# Mutating a minibinder against a Burkholderia FAD-binding protein

The target is an FAD-binding FR-type domain-containing protein from Burkholderia territorii, possibly just one domain of it. The site combines an arginine-rich strand, the loop following it and neighbouring helices. Nothing here was measured experimentally: structures and binding effects alike are computational predictions.

Target sequence: MHARYEFIVRAWEALGPHIRRARLQPVGAAWPAFAAGQYLKVRGEDGRAACFSIASAPGSDTIELHIEAQAGSMTAPLLAQRHRDGLPIAVEMPFGACTLSGTRGPVLFVAGHSGFAQAKSLLDQLCIDAHASSAALLWSADADYEHANADALRRYTERLDFRYRSIRPDAPPEARSAALSEVLRQFQRDTPTGTVVVSGSRELTQAVLRHGLTVKSDMLPG

Starting binder: MKYGDYEVIELKSKSGKNKIFQIKYTGNPYESALVYLKGKSKKKATEKDIEEAIKIFEKEYPELVK

Predicted starting complex, target first:
């Protein structure tokens, strides 16, 4: 149930040396429908599509993307050019089932680097909902990317019952594994019926699954 | 800024509802957590605020102080 749209890139901002924020606005009058946690596809000039989590909640005045811009990226140069020239981009949306649908009680978000985009959409949605919500986030991010999202983290501490831990991606593997295990065990003790949303690699998703919690992830079948 | 064995960064708040600190123990350079002091004014954090935040960090995140 997706469709094709055109968007203008209204803003193109650095979030760190290798990651950009794009803020999109539809060319037409209507905002495309989506649910928090869903992603979109940007269609390049060569006909290939790249997937990006929508890093904003429905009803926001923008569609926000976090775009890794390493050497070899085709999407980052395209969006930079379209932003400079005021030209539209082709987008297909929405995609994905990793949403808050059917989710009750506290949610733990486990995000690997730019997987934070999906977690941000879901956390923003929790802030919009009229219920007092309990949420936690473990985020593996570079300091620059974390700092660039400090306003979002601040909002979560003010709008939700929110706990946050970060760990640097260059931490030793045993430290990353230990941090994950500790956060998961504490969540399981505190909220045995809670849901873990994993926004990252298949490997990260499998590590979380081994703890026997309810897990949502785009990396799971079905 | 350093406060003993901790690095403490205040996250600025436009609302002024909470004073919010990101705290890292210097012996654990890879991990940090947020601590906040509810119901605080928009005034700059005092040394007393930072000392309180560090105590909360030590209580809530003892695993990060190792």

The binder has 66 residues, so every higher number below belongs to the target. In the starting model, binder Tyr30, Ser32 and Leu34 paired backbone to backbone with target Arg168, Ser166 and Tyr164. Acidic binder side chains met Arg163 and Arg165, while other residues reached the helix carrying Arg154 and Thr157.

A script chose the mutations. Each variant was built on and compared with the best design so far, called the reference.

## Variant 1

With Glu60→Asp + Leu64→Tyr, predicted binding was much weaker. Glu60, on the binder's helix, had formed a salt bridge with target Arg163, while Leu64, in a loop, had grazed Arg165. The variant could not be placed reliably on the target. Aspartate's shorter reach or tyrosine's bulk may have mattered, and the starting design remained the reference.

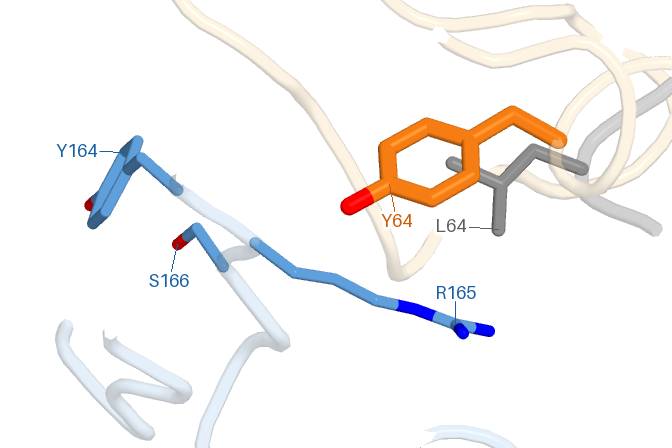
Leu64→Tyr near target Tyr164, Arg165 and Ser166, with the old side chain gray, the new one orange and target residues blue. The close-ups each come from a single predicted structure, whose polar contacts are dashed; the discussion ignores those that don't recur across predictions.

## Variant 2

Gln22→Lys + Tyr30→Gln + Leu34→Gly + Tyr36→Val came out far behind in the prediction. Gln22 had hydrogen-bonded to target Glu146, Tyr30 had rested against the Asp170–Pro172 loop, and Leu34 and Tyr36 had covered Tyr164 and Thr157. No dependable binding arrangement emerged. The set removed much packing surface and put flexible glycine in the pairing strand, either of which could loosen the fit.

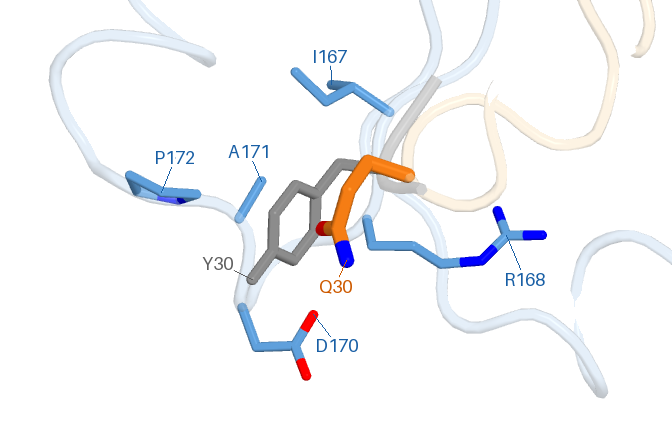
Tyr30→Gln beside target Arg168, Asp170, Ala171 and Pro172.

## Variant 3

The modelled interface deteriorated sharply with Ser13→Glu + Leu34→Phe. Ser13, in a binder loop, had touched target Arg154, and Leu34 had lain against Tyr164. Glutamate near arginine and a ring near tyrosine both sound reasonable, but the binder's placement became uncertain, leaving no trustworthy contacts to explain the result.

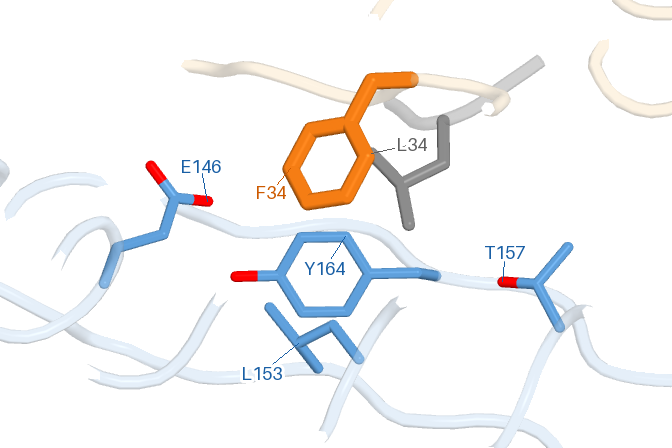
Leu34→Phe among target Glu146, Leu153, Thr157 and Tyr164.

## Variant 4

Tyr30→Asp + Glu63→Tyr was predicted to diminish binding greatly, and its position on the target was unresolved. Aspartate replaced a packing ring with a negative charge near target Asp170. Tyrosine at 63 removed a like-charge encounter with Glu182, but also gave up a salt bridge to Arg165. Either mutation could have been costly.

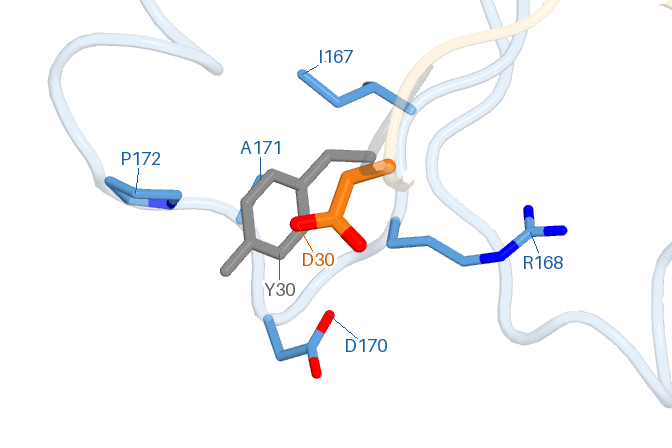
Tyr30→Asp near target Arg168, Asp170, Ala171 and Pro172, with the variant laid onto the earlier design's pose.

## Variant 5

Glu31→Asp + Ala33→Pro was expected to be a far weaker binder. Both positions lie in the binder's pairing strand, where Glu31 had formed a salt bridge with target Arg165 and leaned on Ile167; Ala33 had only brushed the target. No convincing complex was found. Aspartate shortens the charged arm and proline lacks a backbone NH, so the pair may have disturbed both salt bridge and strand.

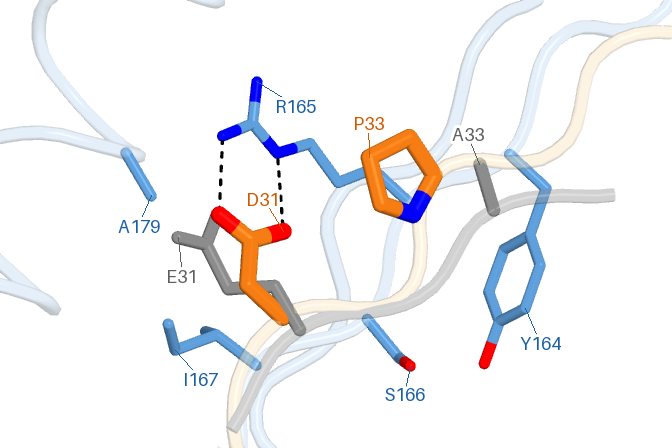
Glu31→Asp + Ala33→Pro along target Tyr164, Arg165, Ser166 and Ile167.

## Variant 6

Lys17→Phe + Gln22→Leu + Leu34→Phe + Tyr36→Trp fell far behind in the prediction. The larger side chains did find partners: Phe34 touched target Glu146, Leu153 and Tyr164, while Trp36 spread over Leu153, Arg154 and Thr157.

However, position 34 lost its backbone bond to Tyr164, Leu22 could not replace the hydrogen bond to Glu146, and Phe17 made no lasting contact. Binder Ser13 and Tyr61 also slipped off Arg154 and Arg165. The extra bulk may have nudged the binder out of alignment.

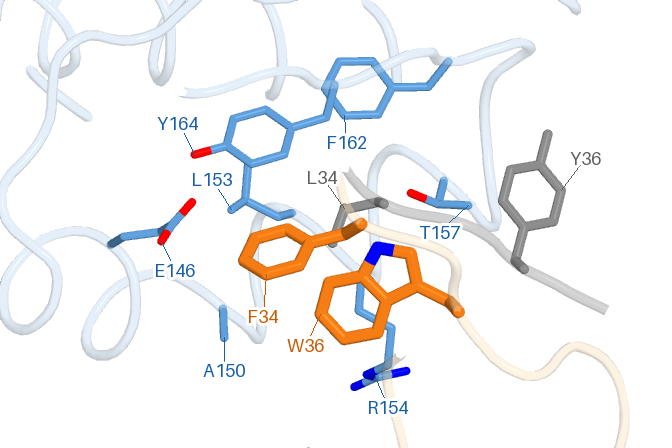
Leu34→Phe + Tyr36→Trp facing target Glu146, Leu153, Arg154, Thr157 and Tyr164.

## Variant 7

Predicted binding was far weaker for Ser15→Ala + Tyr30→Lys. Ser15, in a loop, had scarcely reached target Arg154, making the loss of Tyr30's broad packing the likelier cause. Lysine might complement Asp170, but offers no flat face for Ala171 and Pro172. The model gave no reliable placement to check this.

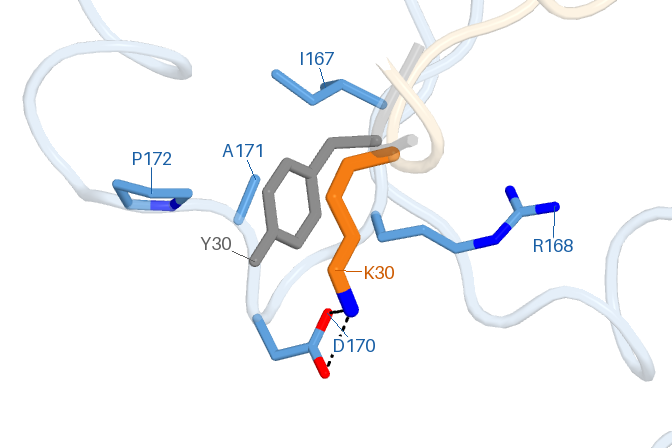
Tyr30→Lys next to target Arg168, Asp170, Ala171 and Pro172.

## Variant 8

Under Glu60→Tyr + Tyr61→Met, the modelled interface deteriorated badly, and the binder's location was uncertain. Glu60 had paired with the charge of target Arg163, while Tyr61 had hydrogen-bonded to that arginine and lain against both it and Arg165. Removing the acid and the ring at 61 together probably left these arginines poorly matched.

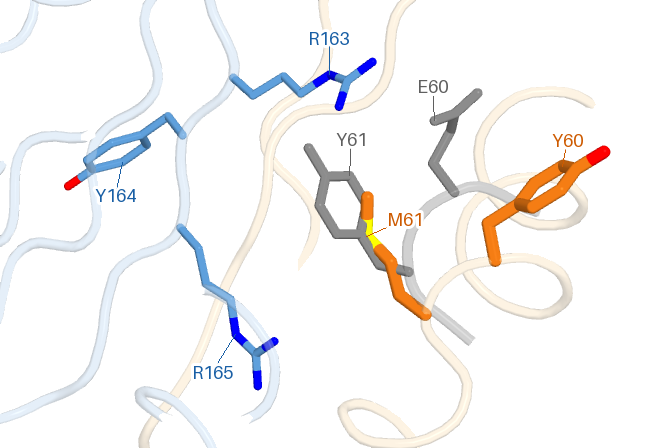
Glu60→Tyr + Tyr61→Met by target Arg163, Tyr164 and Arg165.

## Variant 9

Ser15→Arg + Tyr30→Ile was predicted to diminish binding steeply, with no credible bound arrangement. Arginine brought positive charge near target Arg154. Isoleucine kept position 30 hydrophobic, but its short, branched shape may not span the target loop as tyrosine had. The starting design was still the reference.

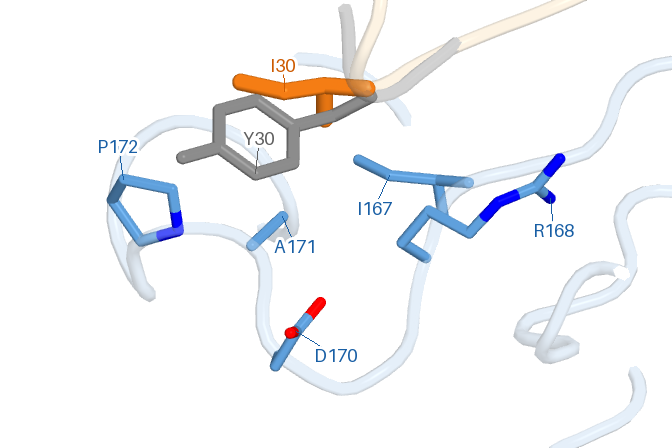
Tyr30→Ile alongside target Arg168, Asp170, Ala171 and Pro172.

## Variant 10

With Ser13→Tyr + Asn18→His, the modelled interface improved. Both mutations sit in the binder loop facing the target helix. Tyr13 kept serine's contact with Arg154, offering a ring that suits arginine's long, flat-ended side chain. Where Asn18 had only skimmed Thr157 and Glu158, His18 settled against Glu158 and hydrogen-bonded to it through its backbone. Either could have helped, and both entered the new reference.

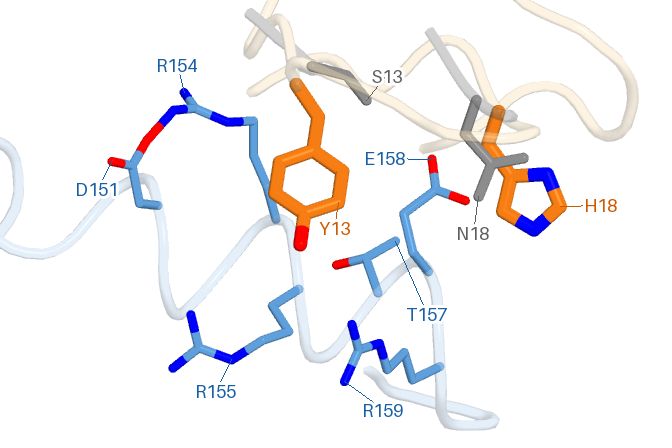
Ser13→Tyr + Asn18→His facing target Arg154, Thr157 and Glu158.

## Variant 11

Glu60→Asp + Tyr61→Trp came out ahead in the prediction. In the current reference, Glu60 no longer held a steady target contact and Tyr61 rested only on Arg165. Asp60 made a backbone hydrogen bond to Arg163, while Trp61 stretched across Arg163, Tyr164 and Arg165, plausibly because its larger ring covers more of the strand.

Both were carried forward. Glu60→Asp had also appeared in variant 1, a reminder that a combination's result is no verdict on each member.

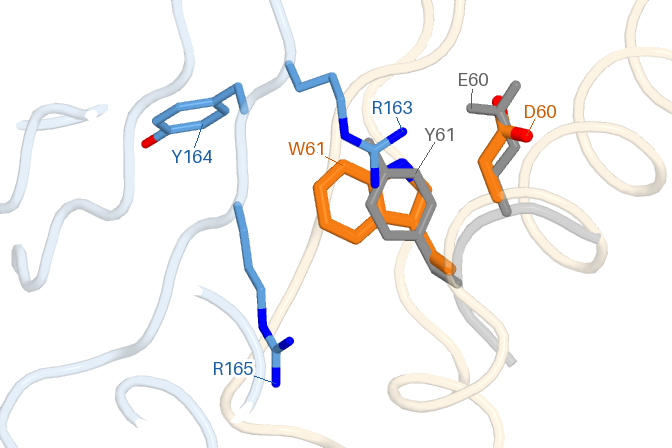
Glu60→Asp + Tyr61→Trp against target Arg163, Tyr164 and Arg165.

## Variant 12

Gln22→Asn + Trp61→Gln was expected to be a much weaker binder, and could not be positioned with confidence. Asparagine keeps the amide that had bonded to target Glu146, but may be too short to reach it. Glutamine at 61 gave up the broad ring covering Arg163 through Arg165. The reference stood.

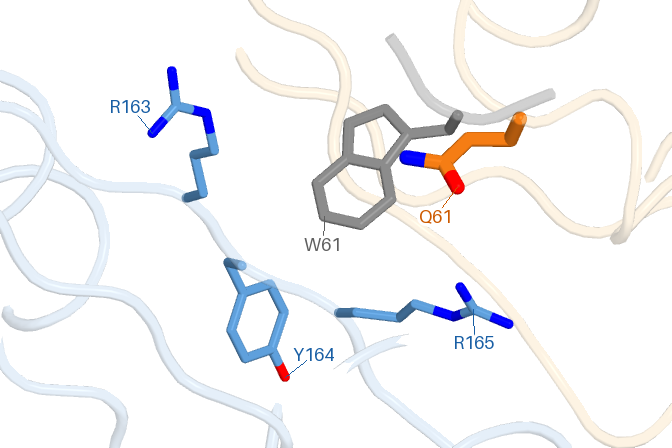
Trp61→Gln near target Arg163, Tyr164 and Arg165.

## Variant 13

Tyr3→Ile + Lys12→Phe + Lys24→Arg + Tyr36→Lys was predicted to boost binding. Lys36, on the pairing strand, kept tyrosine's packing against target Thr157 and added a hydrogen bond to its backbone. A flexible chain with a donor at its tip seems well suited to this spot. Binder His18 also gained a further hydrogen bond to Glu158.

Meanwhile, Phe12 only grazed Arg154, losing the backbone bond Lys12 had made, and strand positions 3 and 24 had no steady target contact before or after. All four mutations joined the reference, with their individual contributions unknown.

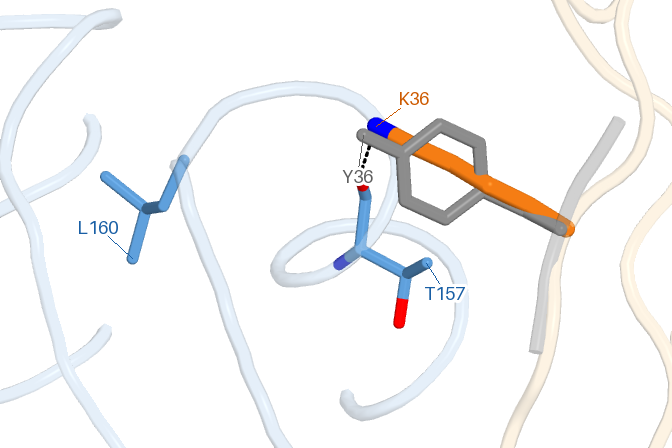
Tyr36→Lys beside target Thr157 and Leu160.

## Variant 14

For Tyr13→Gln + Gln22→Ser + Ala33→Arg + Lys36→Tyr, predicted binding was far weaker. The set removed the ring on target Arg154, shortened Glu146's partner and withdrew the lysine bonded to Thr157. It also put a large positive residue opposite the arginine-rich strand. With no reliable model of the complex, these possible causes could not be separated.

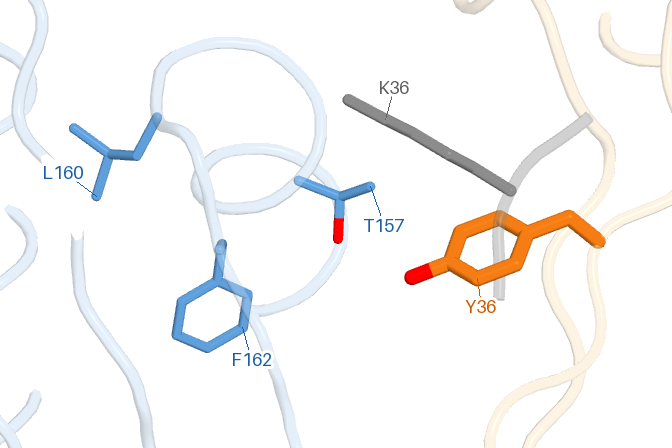
Lys36→Tyr near target Thr157, Leu160 and Phe162.

## Variant 15

The modelled interface deteriorated severely with Leu34→Arg + Trp61→Met. Arg34 preserved the backbone bond and packing with target Tyr164 and also reached Leu153, but Met61 held none of tryptophan's contacts. Elsewhere, binder His18 lost its backbone bond to Glu158 and Ile20 left Arg154. The missing ring is a likely cause, though a charge beside hydrophobic Leu153 may have hurt too.

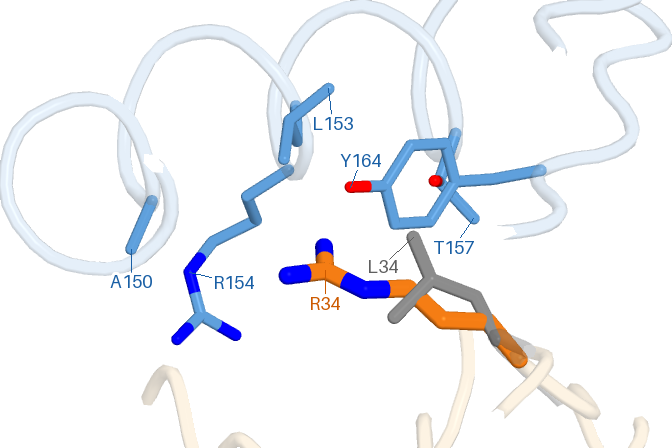
Leu34→Arg among target Leu153, Arg154, Thr157 and Tyr164.

## Variant 16

Phe12→Leu + Tyr30→Arg finished far behind in the prediction, without a well-defined complex. Phe12 had been marginal at the interface, whereas Tyr30 had lain against target Arg168, Asp170, Ala171 and Pro172. Losing that fit while adding positive charge near Arg168 seems the likelier explanation. Neither mutation was kept.

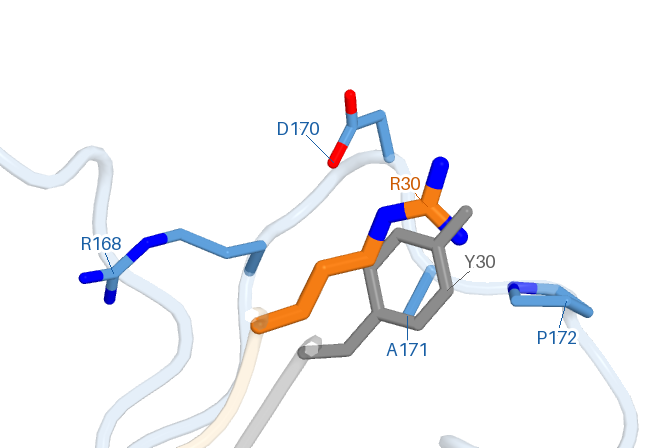
Tyr30→Arg by target Arg168, Asp170, Ala171 and Pro172.

## The final design

Variant 13 was the overall best, far ahead of the start in predicted binding and with a confidently modelled interface. It carried Tyr3→Ile + Lys12→Phe + Ser13→Tyr + Asn18→His + Lys24→Arg + Tyr36→Lys + Glu60→Asp + Tyr61→Trp.

Final binder: MKIGDYEVIELFYKSGKHKIFQIRYTGNPYESALVKLKGKSKKKATEKDIEEAIKIFEKDWPELVK

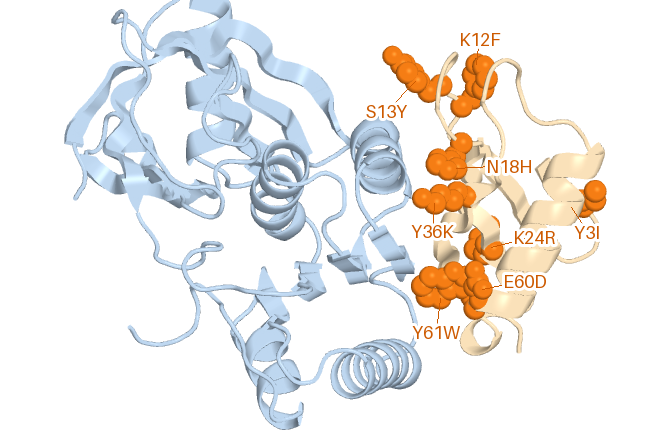
The final complex, with the target pale blue, the binder pale orange and side chains that differ from the start as orange spheres.

## What this target wants

No mutation was tested alone, so these preferences are inferences. The predictions favor an intact binder strand, with positions 30, 32 and 34 paired to target Arg168, Ser166 and Tyr164. They favor tyrosine at 30 against the target loop and leucine at 34 against Tyr164; every variant replacing either fell far behind.

Around target Arg163 and Arg165, they favor a broad aromatic at 61, preferably tryptophan, with glutamates at 31 and 63 forming salt bridges to Arg165 and Leu64 resting against it. Asp60 made no steady contact in the final model.

Along the target helix, they favor Tyr13 and Ile20 packing against Arg154, His18 bonding to Glu158 and Lys36 reaching Thr157's backbone. Gln22 supplies a hydrogen bond to Glu146, and no variant replacing it came out ahead.

The predictions argue against glycine or proline in the pairing strand, extra bulk at 34, and giving up the rings at 30 or 61. Added packing appears to be of little value when it costs the hydrogen bonds that align the binder with its target.